An arginine stands among the alanines and glutamates of a surface helix on L-rhamnose mutarotase from Streptosporangiaceae. This helix and its surroundings form the site for the nanobody variants ranked here. All structures and outcomes are model predictions, so experiments might show different effects on binding.

Target sequence: MQRIALHTRLKAGCEEEYDREHAVIPAELEAEMRALGVHCWRIWRDGRELFHYVEVEDYAILQAKLRDSPANQAWQARMNRFLDGDFDPGNGGLHQVWEM

Starting nanobody: EVQLVESGGGLVQPGGSLTLSCAASGFISDSAAAAWYRQAPGKKRELVAGILSDGSTYYMDSVKGRFTISRDNAKNSVYLQMNSLRAEDTAVYYCATFNPVRDRRLGSPVVLQLWGQGTLVTVSS

Modelled complex:
């Protein structure tokens, strides 16, 4: 089980539309994510900033399989419109500094 | 509602083979995905293999090349072929399905998760 934190960013002015569009993901995509070992995926937004928390068996394998998934490709095409293309989240997500 | 029943577990010698079956008692959508999990004594449950609605598959590294997940939609069944079994493969194996369904009262599709009760696989001399 891996616990991953991610940071992504929206384009300015997309916040409310993003909230509406991402309030529910396609059920086929959720089913695929669960079969690929996703146990939990939560997203918080503060202004344009998105913070993700993911519990998954193997994040690298999840990414590799979802990249080739038609359901995920369609979803990413819809969501990429909202994402700030100039934002570089860095490698491997956010660095964990403490856990109780 | 729909239930999952695993079968095919048992005692086998190292190097042996088993086929696990998971039969649903009712309809499972072609859009559903499935997985096999296992739980060894004193360990957390871990994902072993998954199969997506398009037939693409996933395997954990320690079973890759030895295990094969498959499904037969006409029989509402999911299988795990286990070859070259090792002592560390000893566990209770659980089948899971993740079935998108419509909930007309809520207006949006939801994912129905189903889990079997498990079948024990013991690999021992």

Numbering runs sequentially along each chain and follows no antibody scheme. The arginine is target R34, on a helix that also carries A27, E28, E30, A31, E32, A35 and L36. In the starting complex, the binder's CDR3 lies across this helix through F98, P100, V111 and Q113. CDR2 meets the same helix and also reaches target I61 and K65, while framework residues rest against target H39 and E57. Each variant is built on, and compared with, the parent sequence, meaning the best design up to that point.

F98D, in CDR3, ranks worse than the parent sequence. The binder's phenylalanine lies against target A31, R34 and A35, and with aspartate there is no reliable model of the complex. An acid near an arginine may look attractive, but the alanine methyl groups and the arginine's hydrocarbon stem make a largely nonpolar surface, which a short, charged side chain probably covers poorly.

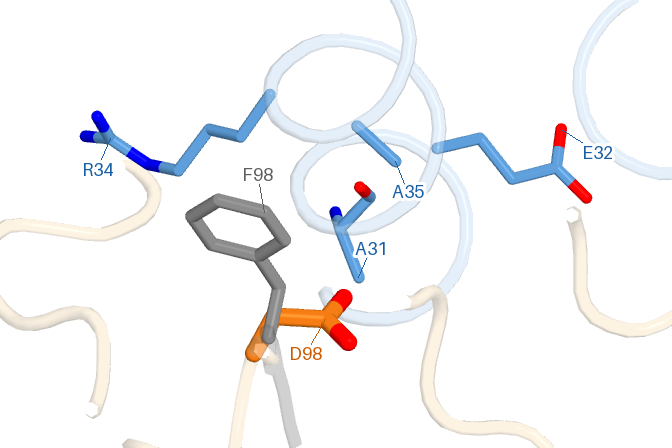
Binder F98D is laid onto the parent's pose, with the old side chain gray, the new one orange and target A31, E32, R34 and A35 blue. The close-ups each come from a single predicted structure, whose polar contacts are dashed; the description keeps to bonds found in a majority of the models.

S53N/F98I comes out behind in the prediction. In the parent, S53 of CDR2 hydrogen-bonds to target E28 and E32, whereas the variant's placement is uncertain. Asparagine may be too long to reproduce the serine's geometry, and branched isoleucine lacks the flat face of phenylalanine. Either substitution could be responsible.

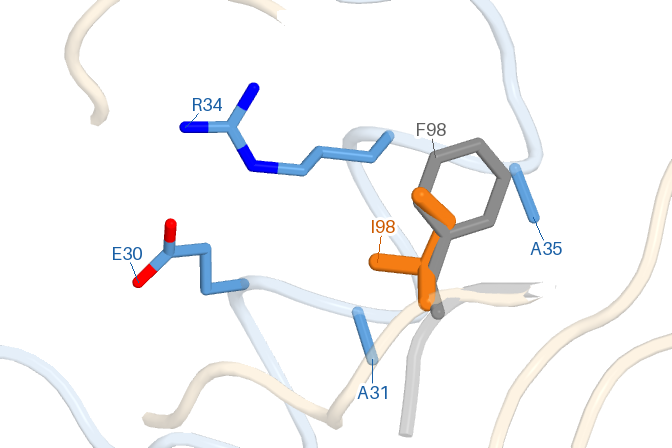
Binder F98I is overlaid on the parent's pose beside target E30, A31, R34 and A35.

F98E is predicted to be deleterious. Glutamate reaches one carbon further than aspartate, yet no dependable arrangement emerges to replace the ring's contacts with target A31, R34 and A35. Extra reach apparently does not make up for putting a charge over the alanines.

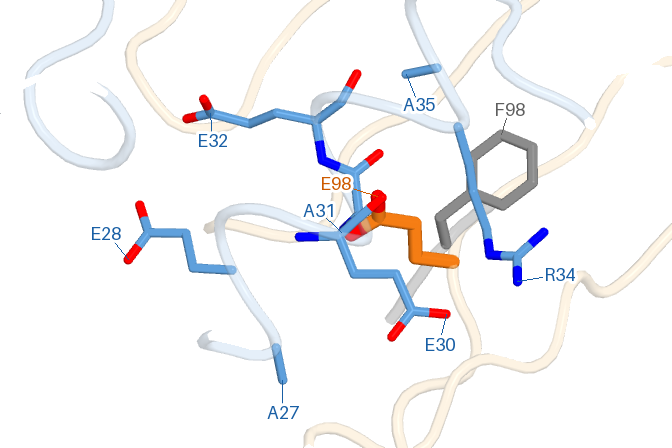
Binder F98E is set on the parent's pose along the target helix, including A31, R34 and A35.

With F98M, the modelled interface deteriorates. Methionine keeps this binder position hydrophobic, but the complex still cannot be placed with confidence. Charge therefore cannot be the whole explanation at position 98, and a reasonable inference is that the patch around target A31 and A35 prefers a broad, rigid, nonpolar side chain.

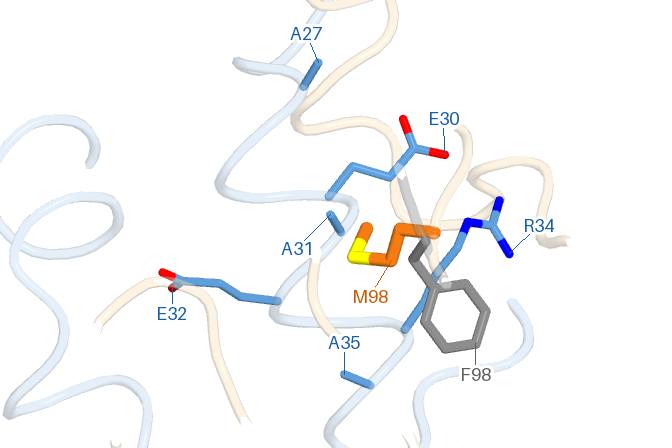
Binder F98M appears on the parent's pose near target residues including A31, R34 and A35.

F98Y/N99E, a pair of neighbouring CDR3 substitutions, is inferior by the score. Tyrosine retains the ring that covers the target helix and adds a hydroxyl, while glutamate puts a charge where binder N99 has no consistent partner on the target. The variant has no trustworthy pose, so a poorly accommodated hydroxyl cannot be told apart from a disturbed loop.

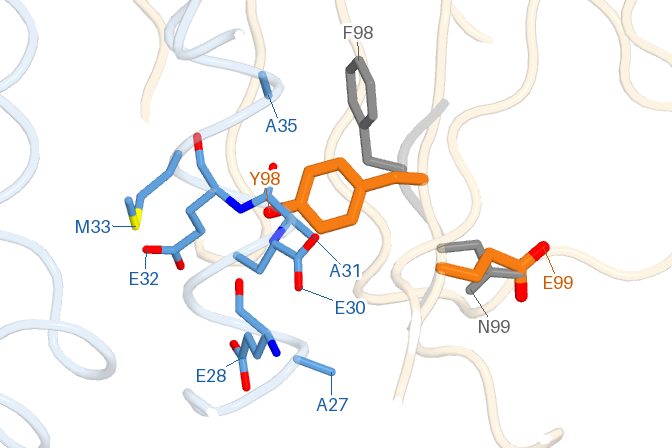
Binder F98Y/N99E is superimposed on the parent's pose, with target residues including E28, A31, E32 and A35.

A34K/Y58W ranks below the parent sequence. Binder A34, in CDR1, only grazes target A35, and binder Y58, in CDR2, rests on target L36 and I61. Where their replacements would sit is unresolved. Position 34 usually points into a nanobody's core, where lysine would be hard to house, and tryptophan may be too bulky for its site, but the pair does not separate these possibilities.

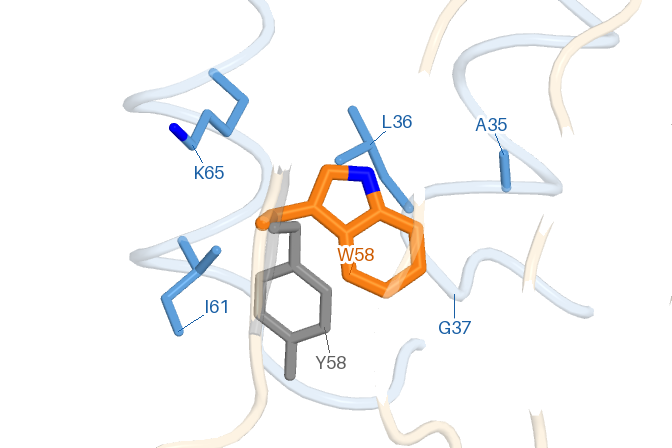
Binder Y58W is laid onto the parent's pose among target A35, L36, G37, I61 and K65.

The prediction puts D54N/Y58L, both in CDR2, behind the parent. Binder D54 makes only glancing contact with target P70, and asparagine removes its charge while keeping its size. Leucine gives up the aromatic ring that lies on target L36 and I61. Lost packing is a plausible cause, though without a reliable complex neither substitution can be singled out.

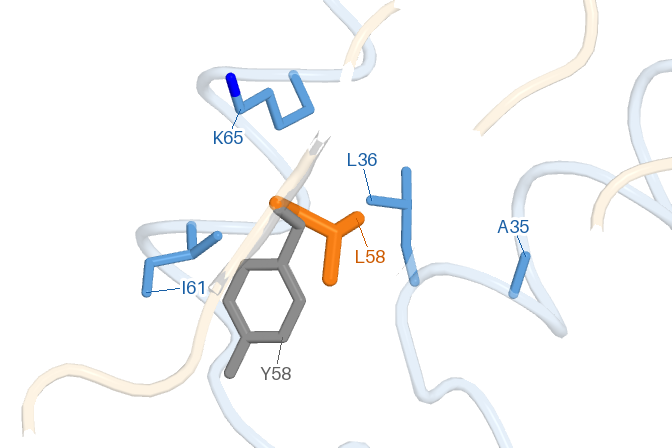
Binder Y58L is overlaid on the parent's pose with target A35, L36, I61 and K65.

D54L alone also ranks worse, leaving the starting design as the parent sequence. The aspartate's marginal contact with target P70 does not explain this, and the variant settles into no clear position. Aspartate often stabilizes tight turns, so its contribution may be to the shape of CDR2.

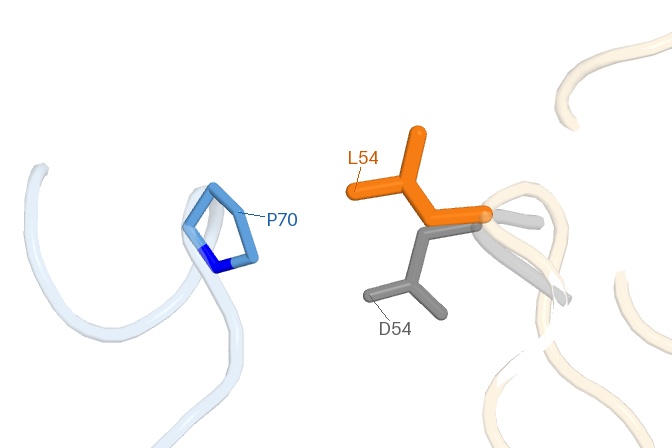
Binder D54L is shown on the parent's pose near target P70.

Y58F comes out far ahead in the prediction and becomes the parent sequence. The ring keeps its contacts with target L36 and I61 and now also meets target A35 and K65. Elsewhere, binder L47 gains a backbone hydrogen bond to target E57, and binder L52 reaches target K65. The gain comes even though binder A33 loses touch with target A31 and binder D54 draws near the like charge of target E32.

Only a hydroxyl has been removed. Burying such a group without a good hydrogen-bond partner costs energy, so its removal probably lets the ring settle more closely among the nonpolar side chains.

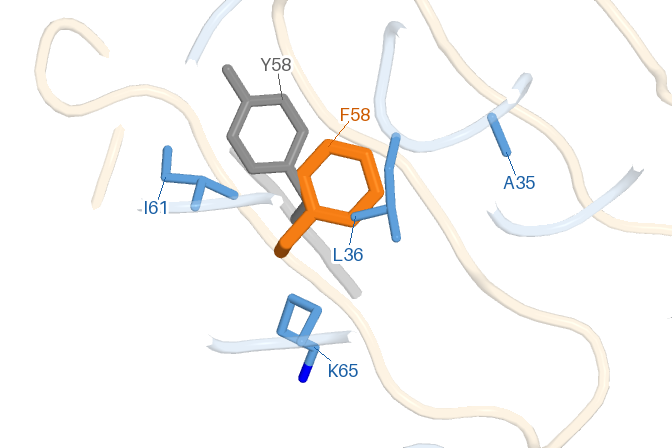
Binder Y58F is shown with target A35, L36, I61 and K65.

A34S is predicted to be beneficial, and it is carried forward with Y58F. Like the alanine before it, the serine hardly touches target A35, so the changes lie around it. Binder S31 now contacts target E28, binder A35 meets target A35, and binder D54 is no longer close to target E32. The effect seems to be indirect, perhaps a small adjustment in how CDR1 sits against the helix.

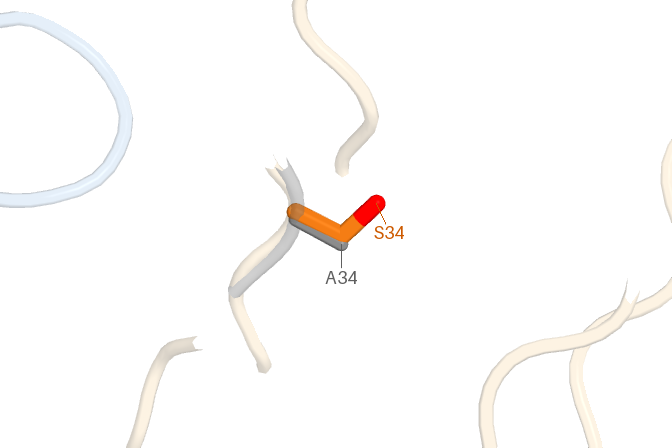
Binder A34S is shown with no target residue near enough to be drawn.

Y59K, in CDR2, is predicted to be neutral and is not kept. Both side chains merely brush target I61, which suggests that the interface asks little of this position. The backbone hydrogen bond from binder L47 to target E57 disappears and binder D54 again approaches target E32, without a clear effect on the ranking.

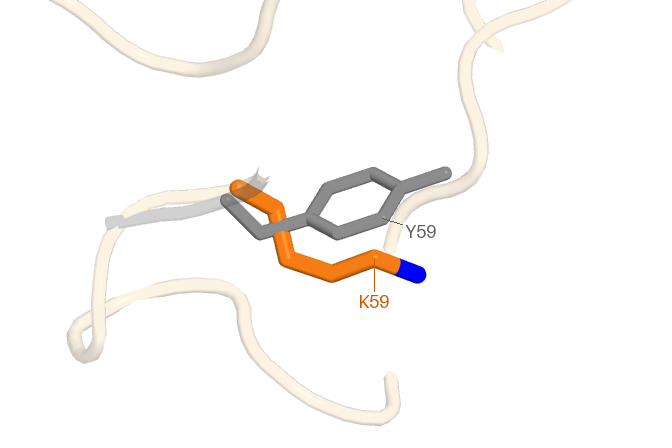
Binder Y59K is shown without target residues, none being within drawing range.

Under A35K, in CDR1, the modelled interface deteriorates sharply. In the parent, this binder alanine sits directly against the target's own A35, and the lysine variant yields no credible complex. Where alanine meets alanine the backbones are close, so there is probably no room for a long, charged side chain.

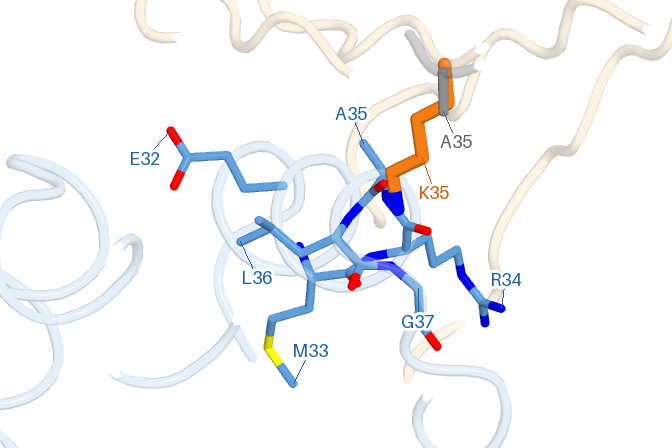
Binder A35K is placed on the parent's pose opposite target E32 through G37.

D54L, now made on the parent carrying A34S/Y58F, ranks far worse. Again the aspartate only skims target P70, and again the leucine variant cannot be positioned reliably. A loss in both backgrounds fits a structural role in CDR2, and it shows that a residue with little target contact is not necessarily free to change.

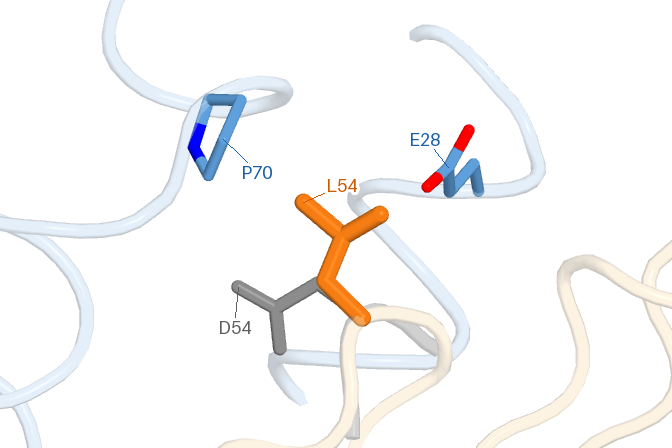
Binder D54L is laid onto the parent's pose with target E28 and P70.

S31L, in CDR1, ranks about level with the parent sequence, which stays as it is. Serine and leucine both lie against target E28. The larger hydrophobic side chain finds no new partner, and it presumably has little to gain beside a charged glutamate.

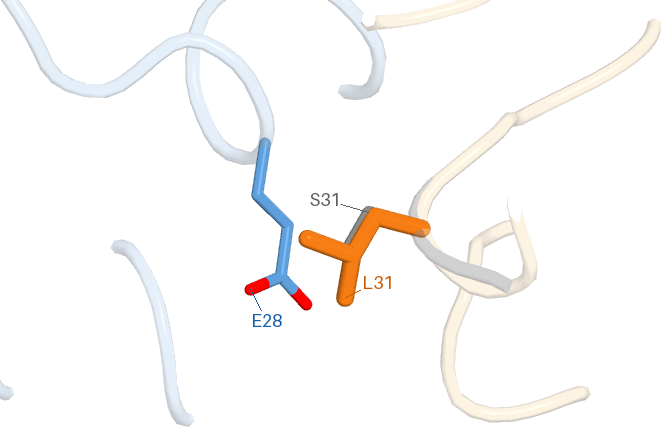
Binder S31L is shown beside target E28.

S56W/F98Y is markedly inferior by the score. Binder S56, in CDR2, is at the fringe of contact with target K65, while F98 covers target A31, R34 and A35. The variant's geometry is too uncertain to assign new contacts. The bulk of tryptophan, the hydroxyl of tyrosine or both could be the obstacle.

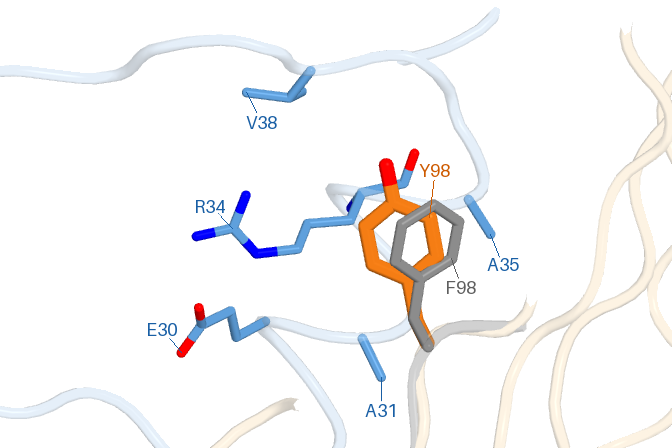
Binder F98Y is overlaid on the parent's pose near target E30, A31, R34, A35 and V38.

S34R/F98Y falls far behind in the prediction. Arginine replaces a small binder residue that scarcely reaches target A35, tyrosine again alters the ring on the helix, and no convincing complex results. Every variant containing F98Y loses, as does each with a long basic residue at position 34. These substitutions never appear alone, however, so the evidence against each is circumstantial.

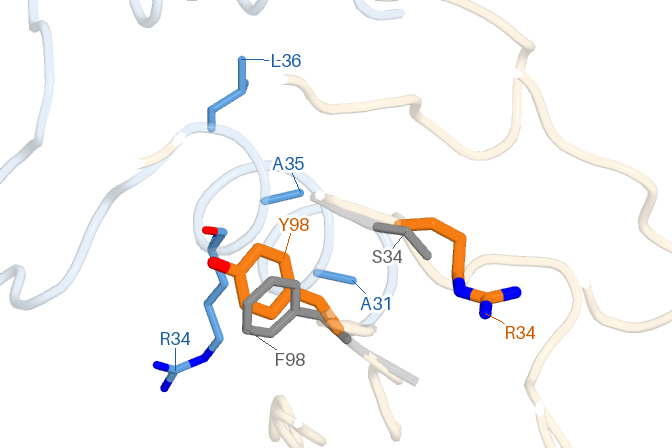
Binder S34R/F98Y is set on the parent's pose with target A31, R34, A35 and L36.

With S108R/Q113E, both in CDR3, the modelled interface improves, and the pair is kept. Binder Q113 touches target R34 only lightly in the parent, whereas E113 forms a salt bridge with it. Binder S108 has no lasting contact, whereas the longer R108 rests on target V24 in a loop. Binder Y37 also gains a hydrogen bond to target H39, and binder A33 regains target A31. Against this, binder P109 leaves target A27 and binder D54 is once more near target E32.

Glutamate is nearly the same size as glutamine and adds a charge complementary to the arginine, which makes the salt bridge an appealing explanation. The credit still belongs to the pair, since each substitution makes a new interaction.

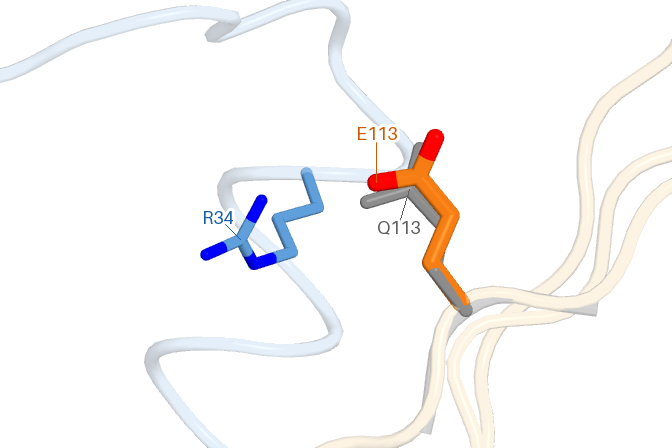
Binder Q113E is shown with target R34.

The best design overall carries A34S/Y58F/S108R/Q113E. It ranks far better than the start, and its interface is predicted with confidence.

Final nanobody: EVQLVESGGGLVQPGGSLTLSCAASGFISDSAASAWYRQAPGKKRELVAGILSDGSTFYMDSVKGRFTISRDNAKNSVYLQMNSLRAEDTAVYYCATFNPVRDRRLGRPVVLELWGQGTLVTVSS

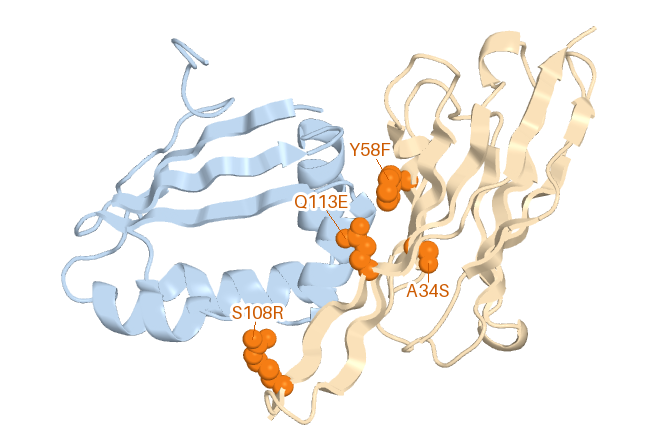
The whole final complex is shown with the target pale blue, the binder pale orange and the side chains that differ from the start as orange spheres.

Against this target, the predictions favor an interface built around phenylalanines at binder positions 58 and 98. F58 fits among target A35, L36, I61 and K65, where it does much better than tyrosine. F98 covers target A31, R34 and A35, and no variant that replaces it keeps pace. Binder L52, P100 and V111 extend the nonpolar cover of the helix. Small residues suit the close approach of CDR1, with alanine at binder position 35 and serine preferred to alanine at 34.

Around this centre, the favored design places polar partners: binder S53 for target E28 and E32, binder Y37 for target H39, and binder E113 for target R34, the last supported only together with binder R108. Binder positions 31 and 59 tolerate the substitutions tried, without gain. The predictions argue against an acid or methionine at 98, lysine at 35 and leucine in place of D54. More tentatively, because the evidence comes from paired substitutions, they also disfavor long basic residues at 34, tryptophan or leucine at 58, and tyrosine or isoleucine at 98.